User: The target is a Tat pathway signal protein from Brevundimonas, possibly just one domain: MTGGSGGGGGGARQTYIQIGTSTANFSRAGGRRGVLTVETGLDVADTDLHARALQSAPRLRAAYNTVITRVAAGLRGDSPPDVERLARELQAATDQALGRAGARFLLGTVMAF
The starting design is an 87-residue minibinder: EPEAFFTDKQFKNMIDRIEEAIEEYEDDSDDEEELEKLEKFDKLFKSSFRYEDGVWVIEADEFERLLKSFPRYFYFNFNYLGFFNFQ

Predicted complex (target, then binder):
Amino acid sequence: MTGGSGGGGGGARQTYIQIGTSTANFSRAGGRRGVLTVETGLDVADTDLHARALQSAPRLRAAYNTVITRVAAGLRGDSPPDVERLARELQAATDQALGRAGARFLLGTVMAF
Amino acid sequence: EPEAFFTDKQFKNMIDRIEEAIEEYEDDSDDEEELEKLEKFDKLFKSSFRYEDGVWVIEADEFERLLKSFPRYFYFNFNYLGFFNFQ
């Protein structure tokens, strides 16, 4: 994707894929139930890989849920989730699910309720 | 009570996009009122976050309020095309 002028979107192909929101439960300090939510998406420049990613969306969501559940299980007390770890592990899960690198994982908003 | 969490890179990217918009207005706009609003927004945005254990943290309601103040800046996949349509 080239940077364009500010005046009009080019005819550039859409490379972004919204994968969705993943959630997992965790235990807060005091034993109250918490919910971790993570918005997930991809930026895929390669046309063939982009098509593969679209076809793989359910598998990607399942893989992301596994990662996010594991991270949520490791939360302790009132410390923030390790968002750098999330970004790294979700990228790795993307590459594994697609069978190659080239799809850039985009960490969206991470929230704890 | 709900909170949102961001990496250093995400926070810097959001700040950079706001600052780029301010520079664009300073260079190309006669609208002093809009520039003043954007500069106030920049200060409010920066002051609304805290840094804890390597993570940028904000209350979810406050983040939502900031997003609604200037929705053109904040298309929330962070690398998507939202900022280049600011004007």
Where do they meet?

Expert: The binder's first strand pairs with a target strand at Val110 and Ala112. Other binder residues cover the target's loop residue Pro80, its helical Val83 and Glu84, and Tyr16 on another strand. All structures here are models, and the binding outcomes drawn from them are predictions, not measurements. Each design is compared with the template, the best so far.

User: What does A60K+F78L do to the binder?

Expert: It ranks lower. Ala60, in the third helix, grazes the target's Met111, and loop residue Phe78 grazes its Thr109. Neither replacement keeps a steady contact, and the binder sits differently. A long, charged lysine may suit methionine poorly, but the two effects can't be separated.

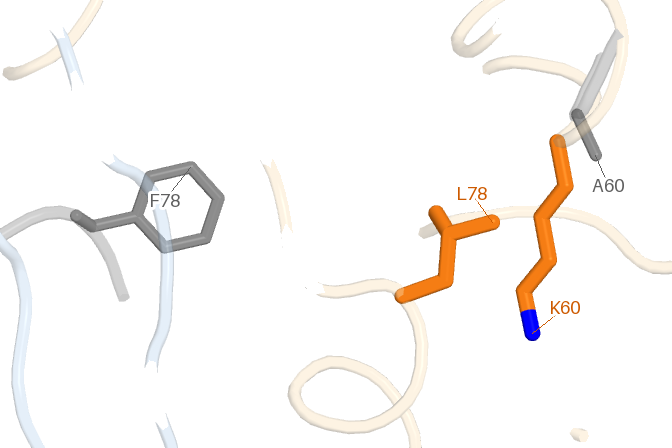
A60K+F78L, with the old binder laid onto the new pose and no target residue near enough to draw; close-ups show old side chains gray, new ones orange and target residues blue. Each close-up shows one of several predicted models, with close polar atoms joined by dashes; the text counts only contacts that most of the models share.

User: And E3N+A4V, in the first strand?

Expert: Computed binding goes down. Asn3 keeps Glu3's backbone hydrogen bond to the target's Ala112, and Val4 rests against its Met111, which Ala4 only brushes. The pose shifts, but these contacts don't explain the decline.

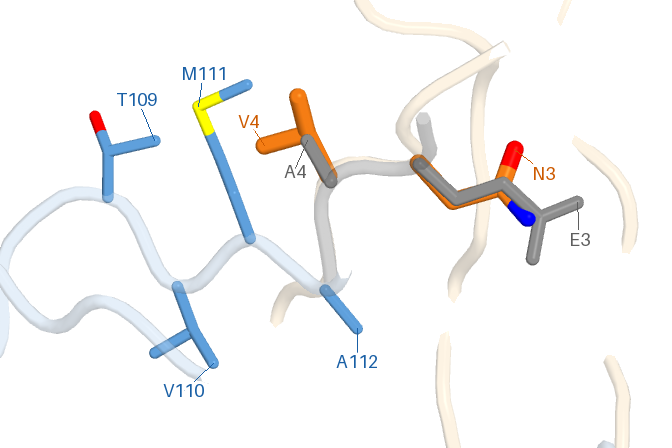
E3N+A4V beside the target's Thr109, Val110, Met111 and Ala112.

User: How does G82T fare?

Expert: It is a poorer predicted binder. Neither glycine nor threonine at this position in the fourth helix holds a steady target contact, yet the binder adopts another pose. Perhaps a branched side chain disturbs the local fold.

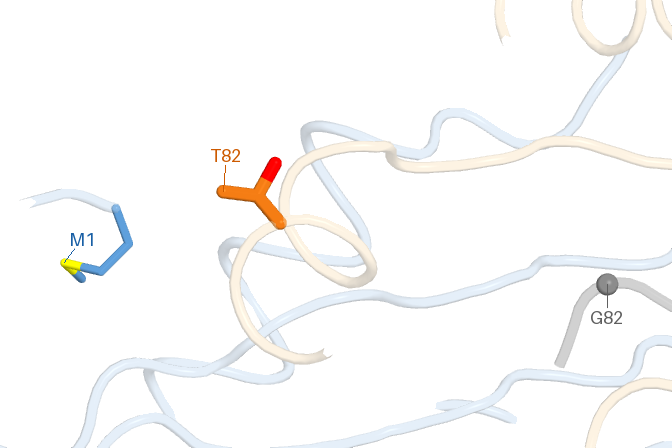
G82T and the target's Met1, with the old binder laid onto the new pose.

User: What about E1F+D8Y?

Expert: This design ranks lower, with a shifted pose. The binder's Glu1, at the chain's tip, lightly touches the target's Arg32, and Asp8, in the first helix, does likewise with its Glu84. Neither aromatic replacement finds a steady partner, so the added bulk appears to offer nothing.

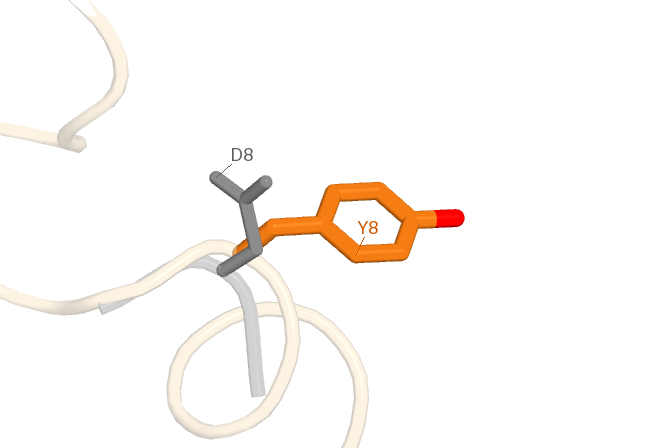
D8Y, with the old binder laid onto the new pose and no target residue within drawing range.

User: What happens with F5L?

Expert: Computed binding drops sharply. Phe5, in the first strand, nestles among the target's Pro80, Pro81, Val110, Met111 and Ala112, and its backbone hydrogen-bonds to Val110. With leucine, the model can't place the binder reliably. Leucine is hydrophobic too, but probably lacks the broad, flat face needed to span the target's loop and strand.

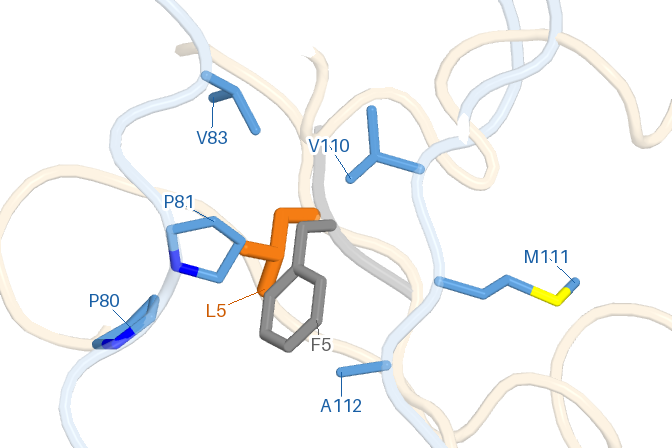
F5L laid onto the earlier pose, among the target's Pro80, Pro81, Val83, Val110, Met111 and Ala112.

User: And P2K?

Expert: It is much less likely to bind, by the model. The binder's Pro2 lies against the target's Phe113, just before the strand pairing begins. The lysine design has no dependable pose. A compact, nonpolar ring suits an aromatic neighbor, and a long, flexible, charged chain may unsettle that fit.

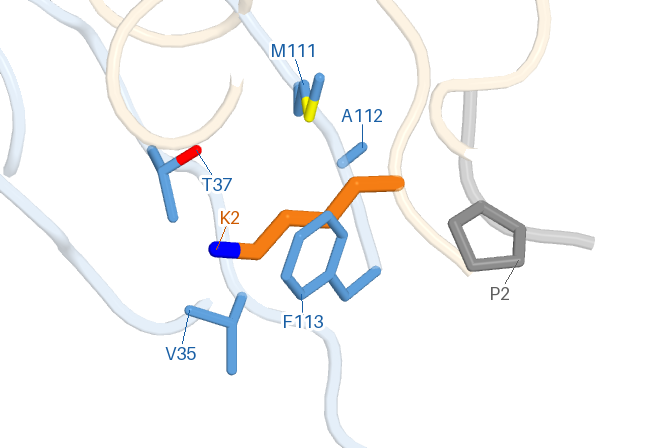
P2K laid onto the earlier pose, near the target's Val35, Thr37, Met111, Ala112 and Phe113.

User: How about A4T+N79E?

Expert: The pair ranks lower. Thr4 loses Ala4's faint contact with the target's Thr109, Val110 and Met111. In a binder loop, Glu79 forms a salt bridge with the target's Arg104, where Asn79 has no steady partner. The bridge comes in a different pose, however, and a favorable charge pair alone doesn't ensure a better interface.

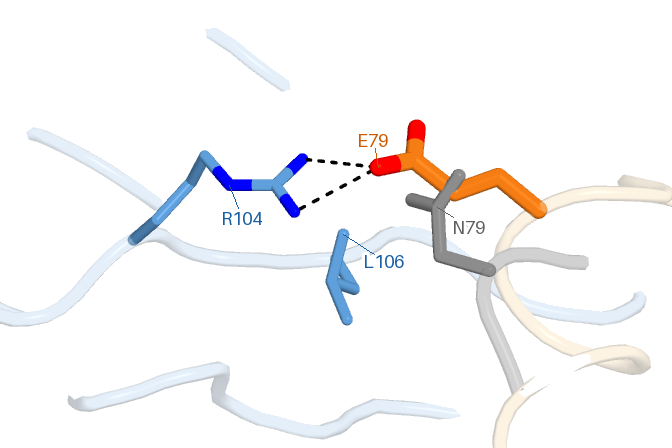
N79E with the target's Arg104 and Leu106.

User: What comes of E3L+V55I?

Expert: A far poorer predicted binder. In the template, Glu3 pairs through its backbone with the target's Ala112, and Val55, in the third strand, sits against its Pro80 and Val83. With both replaced, the placement is uncertain. Isoleucine might crowd that spot, or leucine might disturb the strand.

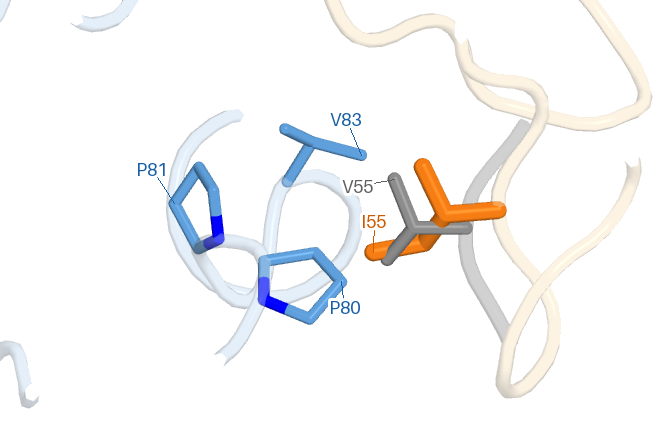
V55I by the target's Pro80, Pro81 and Val83.

User: And F78M?

Expert: It ranks about level with the template, which stays. Methionine gives up Phe78's glancing contact with the target's Thr109, and the pose shifts. That contact seems to contribute little.

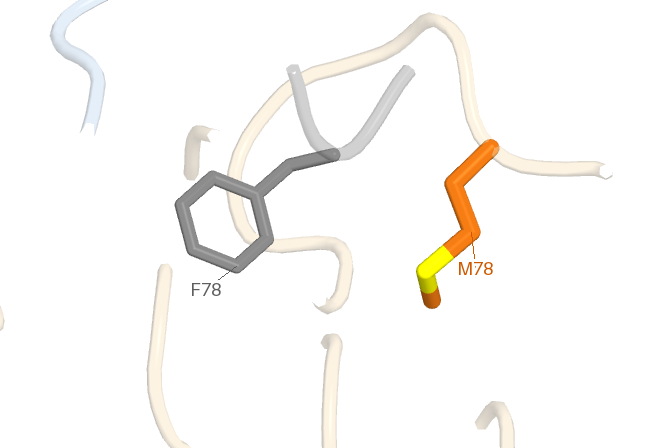
F78M, with the old binder laid onto the new pose and no target residue close enough to show.

User: What does A4V do alone?

Expert: Computed binding goes up, and this becomes the template. Val4, like alanine, only skims the target's Thr109, Val110 and Met111, so its contacts don't explain the gain. Valine's preference for strands may steady the pairing edge as the pose shifts. The result also points to E3N as the liability in E3N+A4V.

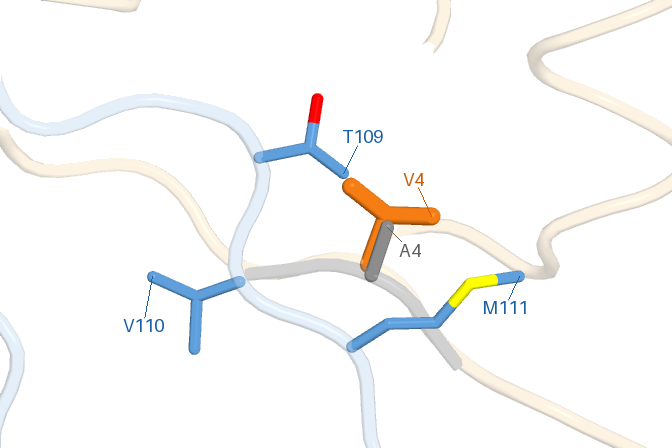
A4V against the target's Thr109, Val110 and Met111.

User: What about P2A+E52K?

Expert: Predicted binding is essentially unchanged, so neither substitution is kept. Ala2 still rests on the target's Phe113. Lys52, in the second strand, preserves Glu52's contact with the target's Pro80 and adds a hydrogen bond to its Asp78 backbone. The pose shifts, and the binder's Ala60 settles against the target's Met111. Both substitutions may be tolerated, or their effects may cancel.

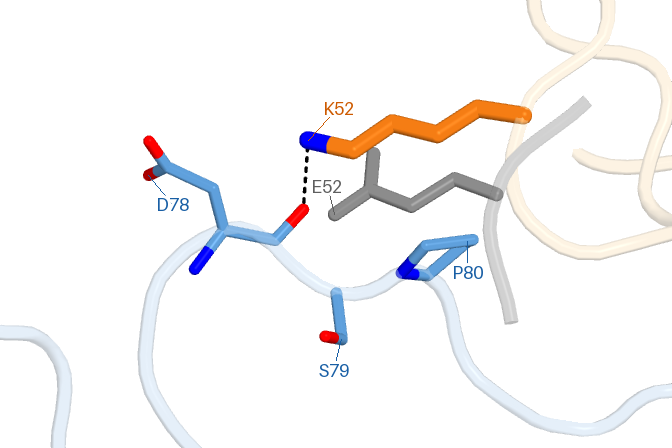
E52K next to the target's Asp78, Ser79 and Pro80.

User: How does G82K+F84I do?

Expert: It is a poorer predicted binder. In the current template's fourth helix, the Gly82 backbone hydrogen-bonds to the target's Thr109, and Phe84 lies against its Tyr16 and Leu106. The design takes a different pose and loses these contacts. Lysine may obstruct the close approach glycine allows, though isoleucine could also be responsible.

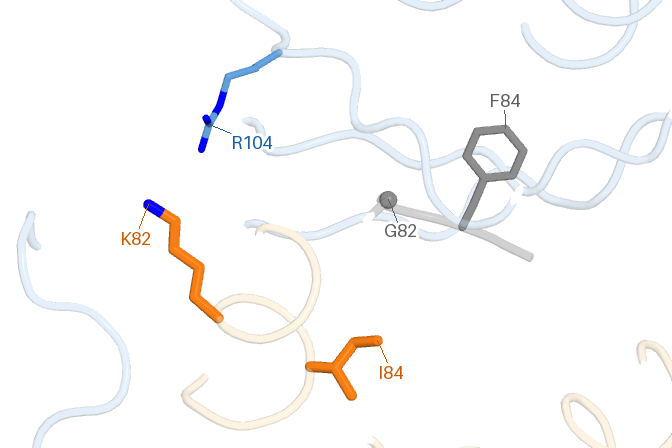
G82K+F84I and the target's Arg104, with the old binder laid onto the new pose.

User: And F5M?

Expert: It ranks far lower. The binder moves to another pose, where Met5 has no steady target contact, losing both Phe5's packing and its backbone bond to the target's Val110. Since leucine also fares badly, hydrophobicity alone seems insufficient, and the aromatic ring's shape probably matters.

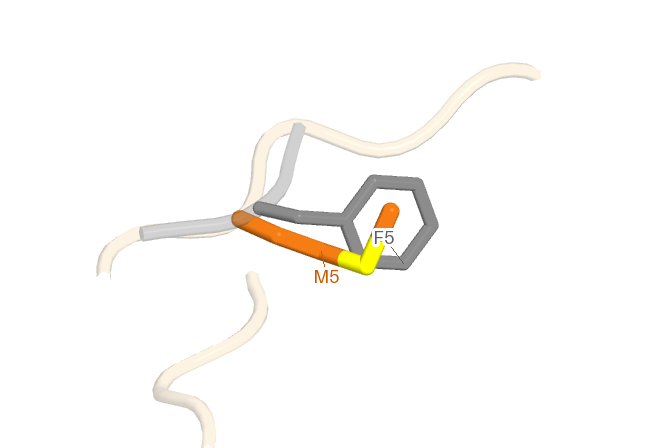
F5M, with the old binder laid onto the new pose and no target residue near enough to appear.

User: What is the effect of F84L+F86T?

Expert: It is a better predicted binder, and both substitutions join A4V in the template. Leu84 lies over the target's Gly108, replacing Phe84's contacts with its Tyr16 and Leu106. Thr86, in the tail, makes a backbone hydrogen bond to the target's Arg104, whereas Phe86 has no steady partner.

As the pose shifts, the binder's Ala60 meets the target's Met111, Asn79 rests on its Tyr16, and Tyr80 hydrogen-bonds to its Thr109. Smaller side chains may let this end sit closer, though neither substitution can be credited alone.

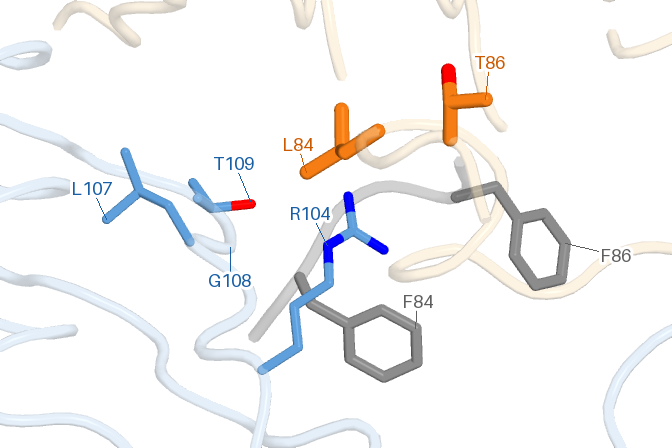
F84L+F86T with the target's Arg104, Leu107, Gly108 and Thr109, the old binder laid onto the new pose.

User: What about S48Y+F83M?

Expert: Computed binding falls steeply. Position 48, in the second helix, has no steady target contact as either residue. Met83, in the fourth, reaches the target's Tyr16 and Asp43, unlike Phe83, but in a different pose. The original residues may support the binder's own fold; the contacts leave the cause open.

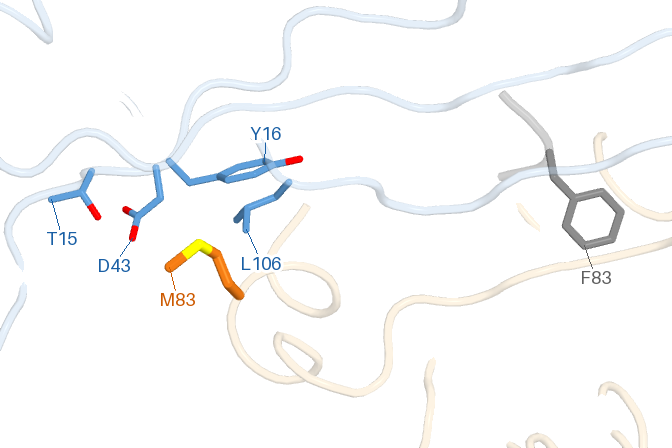
F83M near the target's Thr15, Tyr16, Asp43 and Leu106, with the old binder laid onto the new pose.

User: How does G82T fare on this template?

Expert: It ranks much lower. Gly82 brushes the target's Tyr16, while Thr82 makes no steady contact. The pose shifts, and the binder's Pro2 leaves the target's Met111. The binder's Lys9 also moves away from the like-charged target Arg104, but any relief is evidently insufficient. Every replacement of Gly82 tried accompanies a changed pose, suggesting a need for glycine's small size or flexibility.

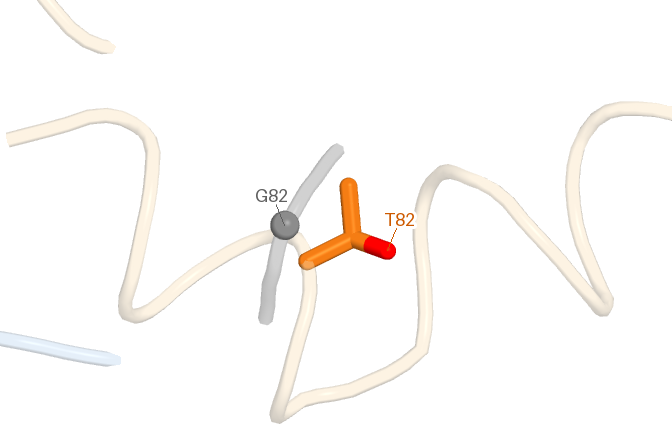
G82T, with the old binder laid onto the new pose and no target residue close enough to draw.

User: And E3Q+N77H?

Expert: By the model, it is less likely to bind. Gln3 retains the backbone bond to the target's Ala112, and loop position 77 has no steady contact either way. The binder's Pro2 loses its contact with the target's Met111. Glu3's negative charge may help, as every design removing it ranks lower, though each includes another substitution.

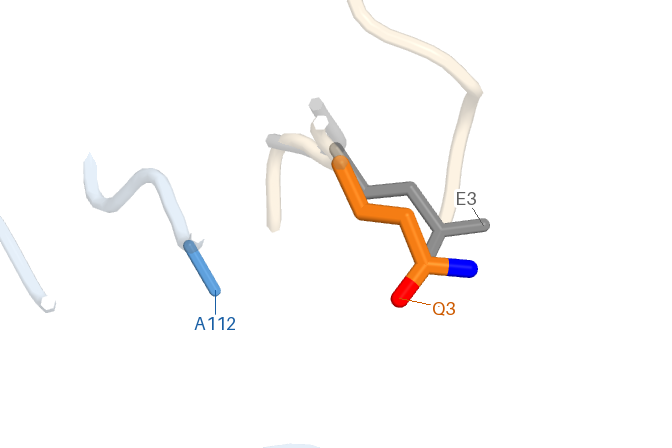
E3Q alongside the target's Ala112.

User: What does P2G+F83M give?

Expert: A large fall in computed binding. Pro2 rests on the target's Met111 and Phe113, whereas Gly2 merely grazes its Ala112 and Phe113. Position 83 has no steady contact before or after. The binder's Leu81 gains contact with the target's Tyr16, but Asn79 loses it, and Ala60 leaves the target's Met111. Glycine offers no side chain for packing, yet F83M appears in another steep decline, so either could be responsible.

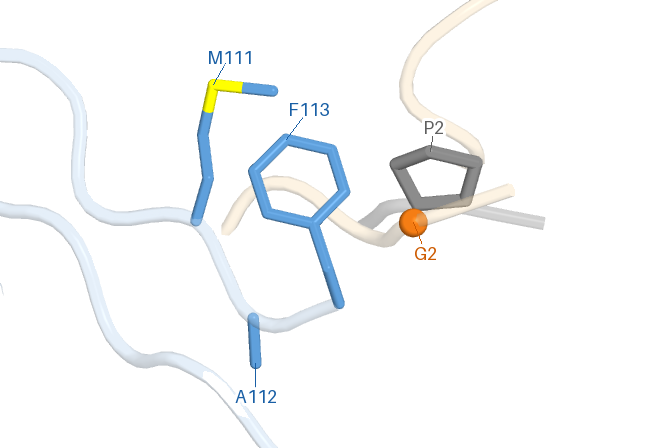
P2G beside the target's Met111, Ala112 and Phe113.

User: Which design is best overall?

Expert: The one carrying A4V+F84L+F86T, which ranks far above the start and has a confidently predicted interface: EPEVFFTDKQFKNMIDRIEEAIEEYEDDSDDEEELEKLEKFDKLFKSSFRYEDGVWVIEADEFERLLKSFPRYFYFNFNYLGFLNTQ

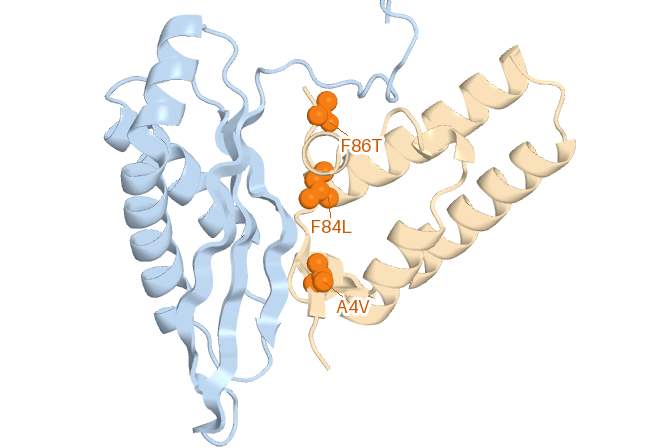
The whole final complex, with the target pale blue, the binder pale orange and side chains that differ from the start as orange spheres.

User: What does this target want from a binder?

Expert: The predictions favor a strand paired with the target's Val110 and Ala112, anchored by an aromatic Phe5 that also reaches its Pro80 and Pro81. Around that anchor, they favor a compact, nonpolar residue at position 2 against the target's Phe113, valine at 4 against its Thr109 and Met111, and probably glutamate at 3. The binder's Thr7, Glu52, Asp53 and Val55 cover the patch formed by the target's Pro80, Val83 and Glu84.

At the binder's other end, the model prefers Gly82, probably Phe83, and Leu84 together with Thr86. This stretch spreads over the target's Tyr16, Leu106 and Gly108, with hydrogen bonds to its Arg104, Leu107 and Thr109.

The predictions argue against leucine or methionine at position 5, lysine at 2 and threonine at 82. They also discourage trading the established pose for a new salt bridge or packing contact.